Designing a minibinder against a bacterial phospholipase/carboxylesterase/thioesterase domain

A tryptophan on one of the target's helices marks this site, alongside a phenylalanine and a β-strand available for pairing. The target is a bacterial phospholipase/carboxylesterase/thioesterase domain-containing protein, and the binder has 85 residues.

Target sequence: MSFVLSCTMSDRIAAVGLVAAAHLLPWEWCTDRRPVPMIAFHGTADPEVPYNGGRTWVAPERFPSIPTWTANWARRNRCAPNPLDSAVAADVIRRAYTNCADDAAVVLYTVRGGGHTWPGGKPLPQWFAGRTTQSIDATSLMWAFFREHPLRRHAS

Starting binder: QFPHAVVFWLYDDDNDTNVAVAVYRDKDGNLVFNFFNEDAKFIGVAIVDKDGNPDVEVYSDDKVDIPLLGYSFTIDDGKLTVKKD

Co-folded model of the target and the binder:
């Protein structure tokens, strides 16, 4: 229970980034938000938050697969239904949903064989967290995404 | 580093700037809020325990006034204030 963040999506939130953290924002409790751009990174071998969904020790309700969770976010943002997949590295696929309300793009980086880890970050012991890919840098990609989605009030 | 986090990219209307806040729960169950200005500079941290008691540190003269996750955060004059809404 204590690991699930309370979701109050104020109109001040310009975008959200998640690294292996979809379980901290249960989809159903963010019911009154505007379209929010979102970028996420998740490993397919994540032992803590299974990429393919299911019940976890931190999320007692059945959690959808990460691709389904991401598609639900894109649907709430009213994106075109068919994402564009591109291989950005041998072990990383980028899935992008575009043509969204308010240009609120939704992007998922799937790390094949990646664990519960931050891509491009300091490797953790593999028995604990699994593999940390060095093929992309989640921090750099997240900041680039954020800079494309400022929620600045136009000269009002 | 964080093994996982949710990062909120917020607009701070009072200071007309964006602020990034990386949030995770540490091993003791505290909520850790890490603040970054729009130039990706680390400007402060707030650690809020399970009883709502904050422990804070500021590293910049940047100003911040934002709501997040049921808290209000203000950084002004080198002081970070945390108030539960």
């Amino acid at each position: 229970m204590s690991f699930v963040l309370s979701c109050t999506m104020s109109d001040r939130i310009a975008a959200v980034g998640l690294v292996a953290a979809a379980h901290l924002l249960p989809w159903e409790w963010c019911t009154d938000r505007r379209p929010v751009p979102m970028i996420a990174f998740h490993g397919t071998a994540d032992p803590e938050v299974p990429y393919n969904g299911g019940r976890t020790w931190v999320a007692p309700e059945r959690f959808p697969s990460i691709p389904t969770w991401t598609a639900n976010w894109a649907r709430r943002n009213r994106c075109a239904p068919n994402p564009l997949d591109s291989a950005v590295a041998a072990d990383v696929i980028r899935r992008a949903y575009t043509n969204c309300a308010d240009d609120a793009a939704v992007v998922l980086y799937t790390v094949r064989g990646g664990g519960h880890t931050w891509p491009g970050g300091k490797p953790l012991p593999q028995w604990f967290a699994g593999r940390t890919t060095q093929s992309i840098d989640a921090t750099s990609l997240m900041w680039a995404f954020f800079r494309e989605h400022p929620l600045r009030r136009h000269a009002s | 580093q964080f093994p996982h986090a949710v990062v909120f990219w917020l607009y701070d209307d009072d200071n007309d700037t964006n602020v990034a806040v990386a949030v995770y729960r540490d091993k003791d169950g505290n909520l850790v809020f890490n603040f970054f200005n729009e130039d990706a500079k680390f400007i402060g941290v707030a650690i809020v325990d399970k009883d709502g008691n904050p422990d804070v540190e500021v590293y910049s003269d940047d100003k911040v006034d934002i709501p997040l996750l049921g808290y209000s955060f203000t950084i002004d004059d080198g002081k970070l204030t945390v108030k539960k809404d």

All structures here are predicted, and every verdict on binding is computed from their interfaces, not measured. The binder's first strand initially pairs with the target backbone between Arg12 and Val19, while binder Ala20, Phe36 and Ala40 rest against that tryptophan, Trp143. Each trial makes two replacements in the running best and is compared with it, so neither replacement is judged alone.

Trial 1. When Pro3→Ser + Trp9→Asn is modeled, the complex is stabilized. Binder position 3, in a loop, only grazes the target before and after. On the first strand, Asn9 keeps the backbone hydrogen bonds to target Ala14 and Ala15 and the contact with Phe146, but gives up the tryptophan's packing on Ala14, Ala15 and Trp143. Binder Val6 and Val23 gain contact with target Phe3, though the contacts do not clearly explain the improvement. Both replacements carry forward.

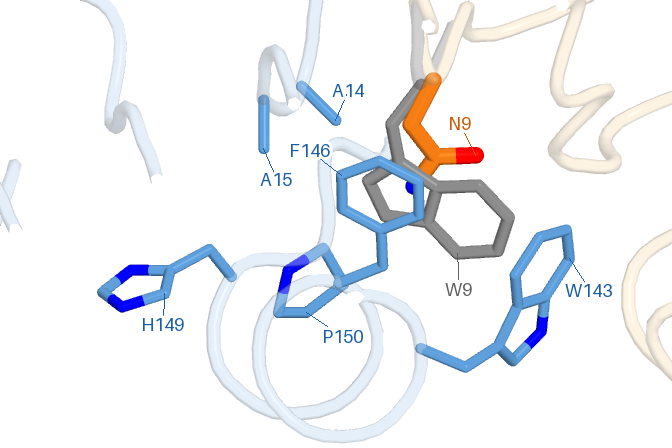
Trp9→Asn near target Ala14, Ala15, Trp143 and Phe146, with the old side chain gray, the new one orange and target residues blue. The close-ups each come from a single predicted structure, whose polar contacts are dashed; some don't hold up in repeat predictions, and the text doesn't count them.

Trial 2. For the Leu31→Arg + Asp65→Val variant, predicted binding deteriorates sharply. Leu31, on the binder's third strand, packs on target Phe3, whereas arginine finds no lasting partner. Valine loses Asp65's faint contact with target Arg12. Trading a hydrophobic contact for a charge may be part of the cost. The running best stands.

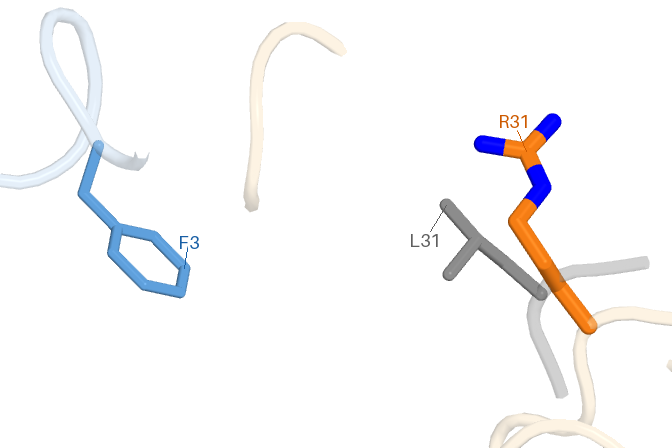
Leu31→Arg beside target Phe3.

Trial 3. The Ala40→Arg + Pro67→Glu variant shows essentially unchanged predicted binding. In a binder loop, Arg40 packs on target Trp143 as alanine does, suggesting room for a long side chain. Glu67 gives up the proline's packing on target Arg12 and forms no salt bridge in return. Neither replacement is kept.

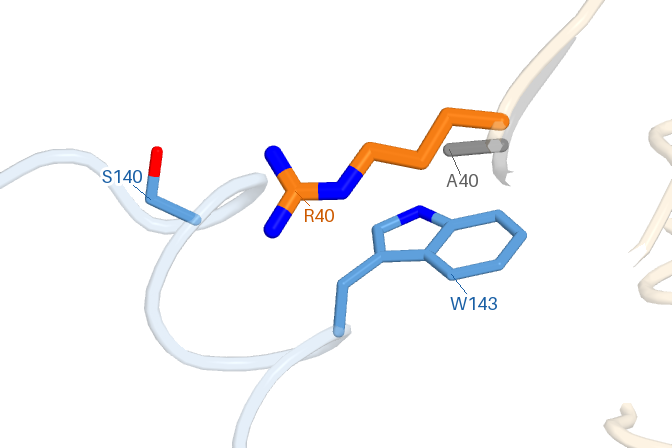
Ala40→Arg beside target Ser140 and Trp143.

Trial 4. Modeling Tyr11→Arg + Phe36→Tyr stabilizes the complex. At the end of the binder's first strand, Arg11 retains the backbone pairing with target Arg12 and the packing on Leu151, and adds hydrogen bonding to Arg12 through the backbone. Tyr36 keeps an aromatic ring against target Trp143, and binder Ser3 now packs on target His116. The added contacts may account for the gain, and this becomes the running best.

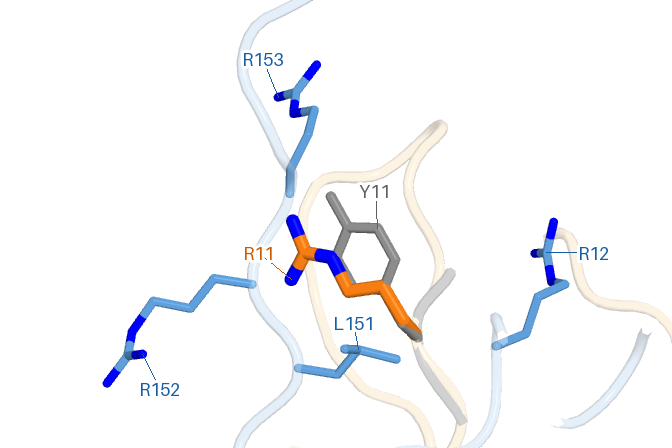
Tyr11→Arg among target Arg12, Leu151, Arg152 and Arg153.

Trial 5. With Phe8→Asn + Ala40→Leu, binding probably deteriorates severely. No reliable bound arrangement emerges, so the new contacts cannot be read. In the running best, binder Phe8 sits among target Phe3, Leu5, Ile13 and Val16, a hydrophobic patch that a small polar amide would fill poorly. That is the likelier cause, since position 40 has already accepted arginine, although leucine is not cleared. The pair is dropped.

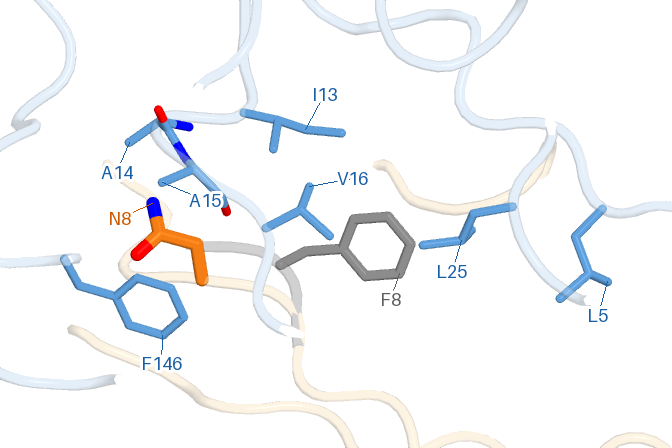
Phe8→Asn near target Leu5, Ile13, Val16 and Leu25.

Trial 6. The Leu68→Met + Leu69→Thr variant shows much poorer predicted binding. Binder position 68 merely brushes target Met9 either way. In the following loop, Leu69 packs on target Phe3 and Leu5, and threonine exchanges this for a hydrogen bond to the Ser6 backbone. That bond seems a poor substitute for covering nonpolar surface. Both leucines stay.

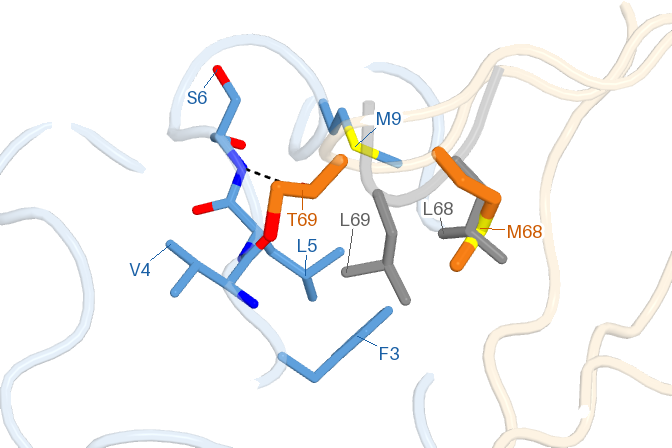
Leu68→Met + Leu69→Thr near target Phe3, Leu5, Ser6 and Met9.

Trial 7. When Asn18→Tyr + Ala40→Met is modeled, the complex is stabilized. Asn18, on the binder's second strand, hardly reaches target Leu151. Tyrosine packs on target Ala14 and Pro150 and hydrogen-bonds to the Leu151 backbone, plausibly using both ring and hydroxyl. Met40 maintains the contact with target Trp143, and binder Asp65 regains a hydrogen bond to target Arg12 that disappeared in trial 1. Both replacements join the running best.

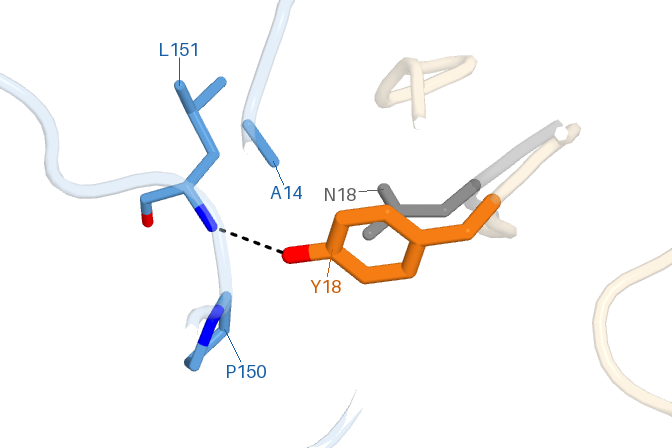
Asn18→Tyr beside target Ala14, Pro150 and Leu151.

Trial 8. For His4→Thr + Val6→Trp, predicted binding falls steeply. Binder His4 packs on target Ala20 and His116 and hydrogen-bonds to the latter, while threonine touches only Ala21. Val6 fits among target Leu5, Leu18, Leu24 and Leu25. Of these, tryptophan keeps only Leu18, reaching Phe3, Val16 and Ala21 instead, perhaps because it is too large for the valine's niche. Neither is kept.

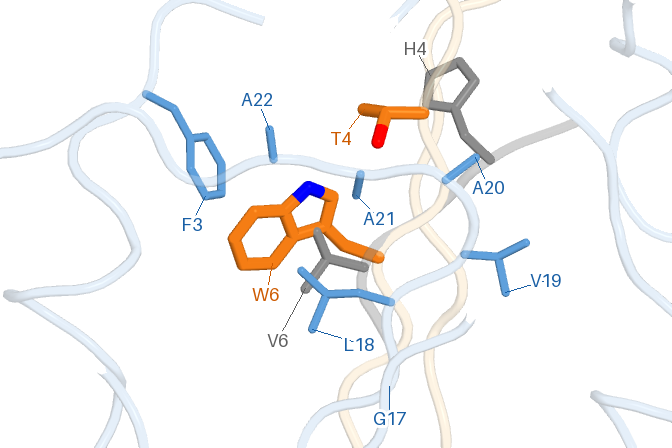
His4→Thr + Val6→Trp near target Phe3, Leu18, Ala20 and Ala21.

Trial 9. The Asn9→Phe + Leu10→Phe variant shows poorer predicted binding. Both rings add packing, Phe9 on target Ala14 and Ala15, and Phe10 on target Ser10. Meanwhile binder Tyr18 loses target Ala14, Val23 loses target Leu5, and Tyr36 loses target Trp143. Bulk on the pairing strand may displace its neighbors. The running best is unchanged.

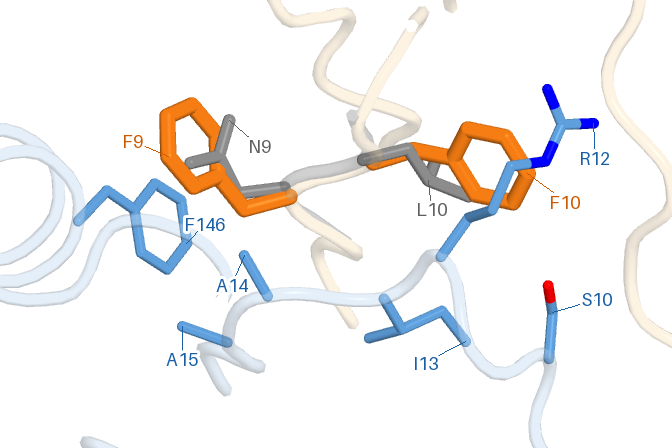
Asn9→Phe + Leu10→Phe along target Ser10, Arg12, Ala14, Ala15 and Phe146.

Trial 10. Modeling Phe2→Ala + Tyr18→Arg strongly destabilizes the complex. Alanine scarcely reaches target Trp118, on which binder Phe2 packs. Arg18 only skims target Pro150, losing the tyrosine's packing and hydrogen bond. A new salt bridge from binder Asp13 to target Arg12 apparently cannot offset the missing rings. The pair is dropped.

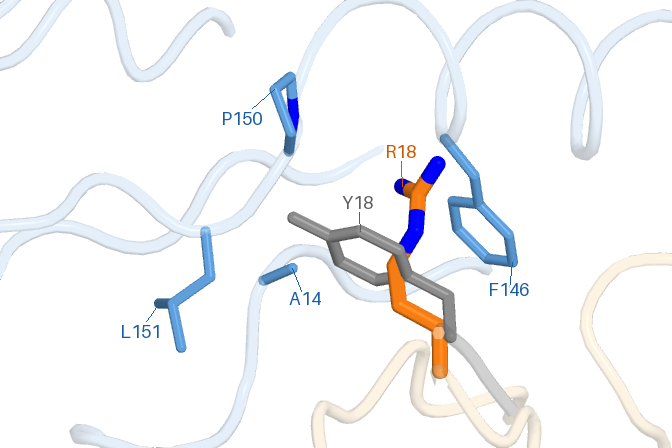
Tyr18→Arg near target Ala14, Pro150 and Leu151.

Trial 11. With Ala20→Met + Leu69→Glu, binding probably deteriorates greatly. Met20, on the binder's second strand, extends to target Phe146 as well as Trp143, but binder Tyr36 loses its contact with Trp143. Glu69 abandons the leucine's packing on target Leu5 and Trp29. As in trial 6, a polar residue seems ill suited to this nonpolar surface. Neither is kept.

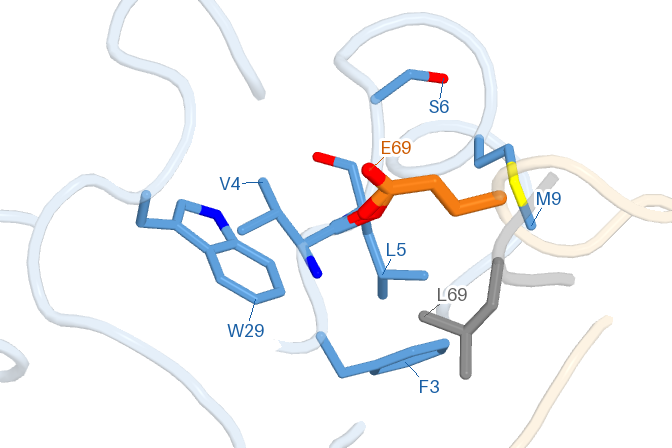
Leu69→Glu near target Leu5, Ser6 and Trp29.

Trial 12. The Asn9→His + Leu10→Gln variant shows weaker predicted binding. The binder shifts: His9 leaves target Ala14 and Ala15 for Ser10, Arg12 and Ile13, and Gln10 pairs with the Arg12 backbone. At the strand's other end, binder Phe2 loses target Trp118 and His4 loses its hydrogen bond to target His116. The strand appears to slip into a less favorable register, and the running best stands.

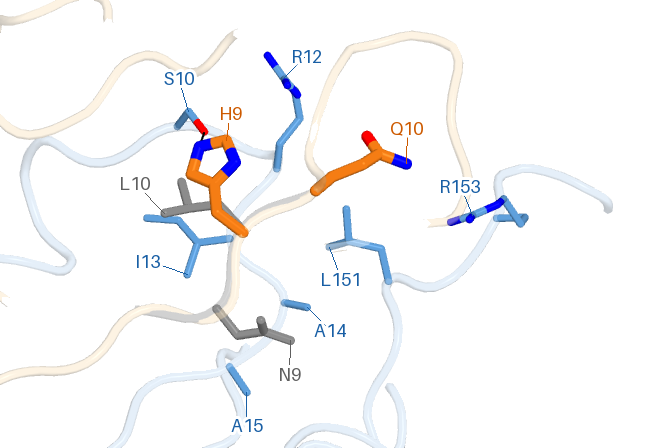
Asn9→His + Leu10→Gln near target Ser10, Arg12, Ile13, Ala14 and Ala15.

Trial 13. When Phe8→Ala + Tyr18→Arg is modeled, the complex is severely destabilized. No dependable placement of the binder is found. Alanine is too short to replace Phe8 against target Met9, Ile13 and Val16, and Arg18 has already fitted poorly in trial 10. Both trials that shrink position 8 lose a defined complex, suggesting that it is an anchor. The pair is dropped.

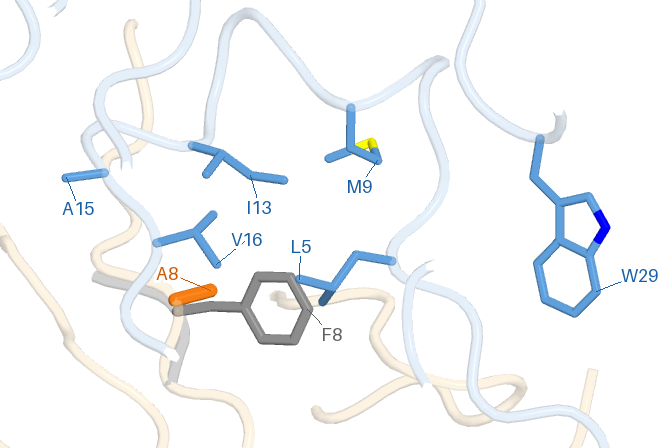
Phe8→Ala near target Met9, Ile13 and Val16.

Trial 14. For Leu31→Trp + Asp65→Glu, predicted binding deteriorates markedly. Trp31 packs on target Leu5 and Leu24, where leucine now only brushes Leu5, but binder Val6 loses target Leu5 and Arg25 loses target Phe3. Glu65 keeps the aspartate's charge yet loses its hydrogen bond to target Arg12. Either crowding or that lost bond could be responsible. Neither replacement is kept.

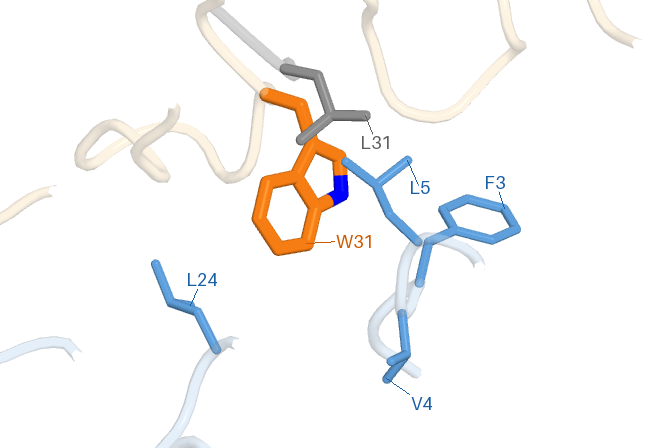
Leu31→Trp beside target Phe3, Leu5 and Leu24.

Trial 15. The Phe8→Trp + Leu31→Gln variant shows about the same predicted binding. Trp8 keeps target Met9, Ile13 and Val16 and adds Phe3, Leu25 and Trp29, so the patch seems able to hold a larger aromatic. Gln31 makes no lasting contact, and binder Val6 and Val23 lose target Leu5. Gains and losses may cancel, and the running best stays.

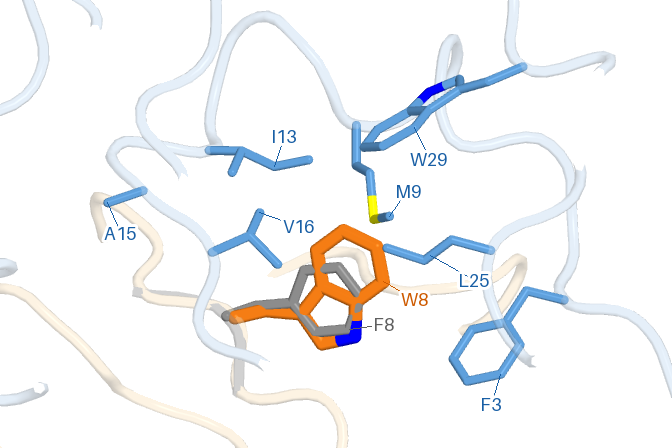
Phe8→Trp among target Phe3, Met9, Ile13, Val16, Leu25 and Trp29.

Trial 16. Modeling Tyr18→Phe + Leu68→Val strongly destabilizes the complex. Phe18 lacks only the hydroxyl, yet loses both the hydrogen bond to target Leu151 and the packing on Ala14 and Pro150. Val68 packs on target Met9, and the binder shifts. The hydroxyl may hold the ring in place, although the valine could also drive the movement. The pair is dropped.

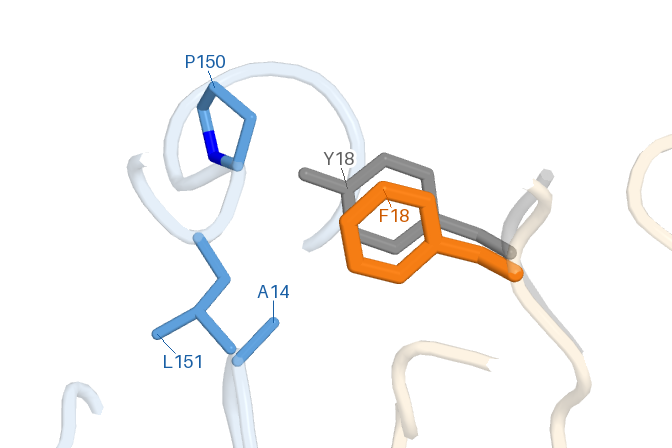
Tyr18→Phe near target Ala14, Pro150 and Leu151.

Trial 17. With Asn9→Lys + Ala20→Leu, binding probably becomes far weaker. Lys9 keeps the strand pairing and adds hydrogen bonds to the backbone of target Phe146 and His149, while Leu20 gains packing on Phe146. However, binder Tyr18 loses target Pro150, and Tyr36 loses target Trp143, as it does with Met20. The larger side chains may crowd out these aromatic contacts. Neither is kept.

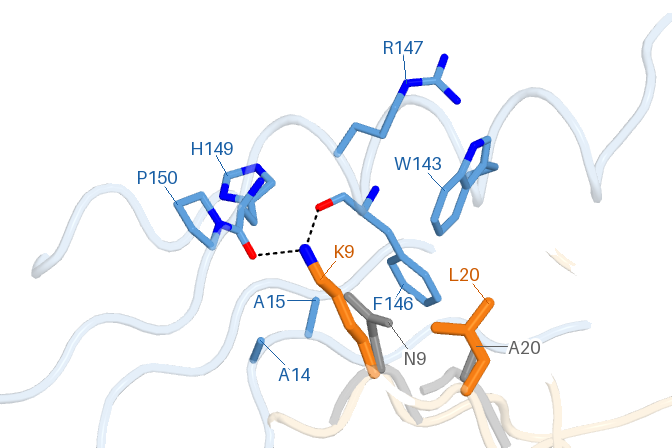
Asn9→Lys + Ala20→Leu near target Trp143, Phe146, His149 and Pro150.

The overall best is the design from trial 7, carrying Pro3→Ser + Trp9→Asn + Tyr11→Arg + Asn18→Tyr + Phe36→Tyr + Ala40→Met. Its interface is modeled with confidence, and its predicted binding is far better than the starting design's.

Final binder: QFSHAVVFNLRDDDNDTYVAVAVYRDKDGNLVFNFYNEDMKFIGVAIVDKDGNPDVEVYSDDKVDIPLLGYSFTIDDGKLTVKKD

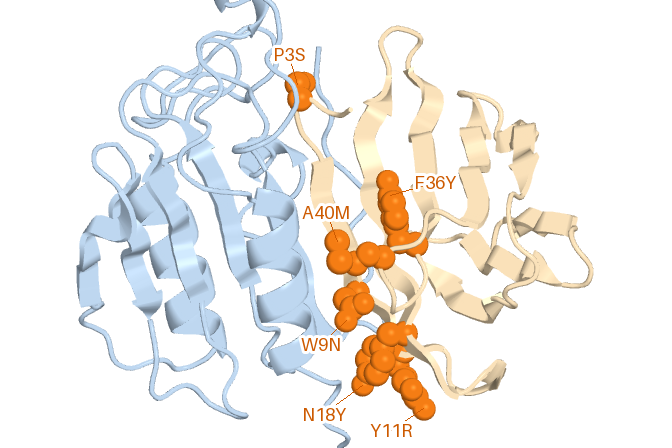
The final complex, with the target pale blue, the binder pale orange and side chains that differ from the start as orange spheres.

The predictions favor a binder strand that pairs in register with the target, through backbone hydrogen bonds from binder positions 5, 7, 9 and 11 to target Val19, Gly17, Ala14 and Ala15, and Arg12. On one face, they favor a large aromatic at binder position 8 against target Ile13 and Val16, a compact valine at 6 among the target's leucines, and leucine at 69 over target Leu5 and Trp29. On the other, target Trp143 is best met by a small residue at binder position 20 and an aromatic at 36, with more freedom at 40.

Around the edges, the favored designs keep binder Phe2 on target Trp118, His4 on target His116 and Asp65 near target Arg12, with Tyr18 supplying both a ring for target Pro150 and a hydrogen bond to the Leu151 backbone. With the caution that every replacement is tested in a pair, the predictions argue against shrinking position 8, making 69 polar, removing the hydroxyl at 18, or adding bulk at 6, 9 or 20, where new contacts tend to come at the expense of existing ones.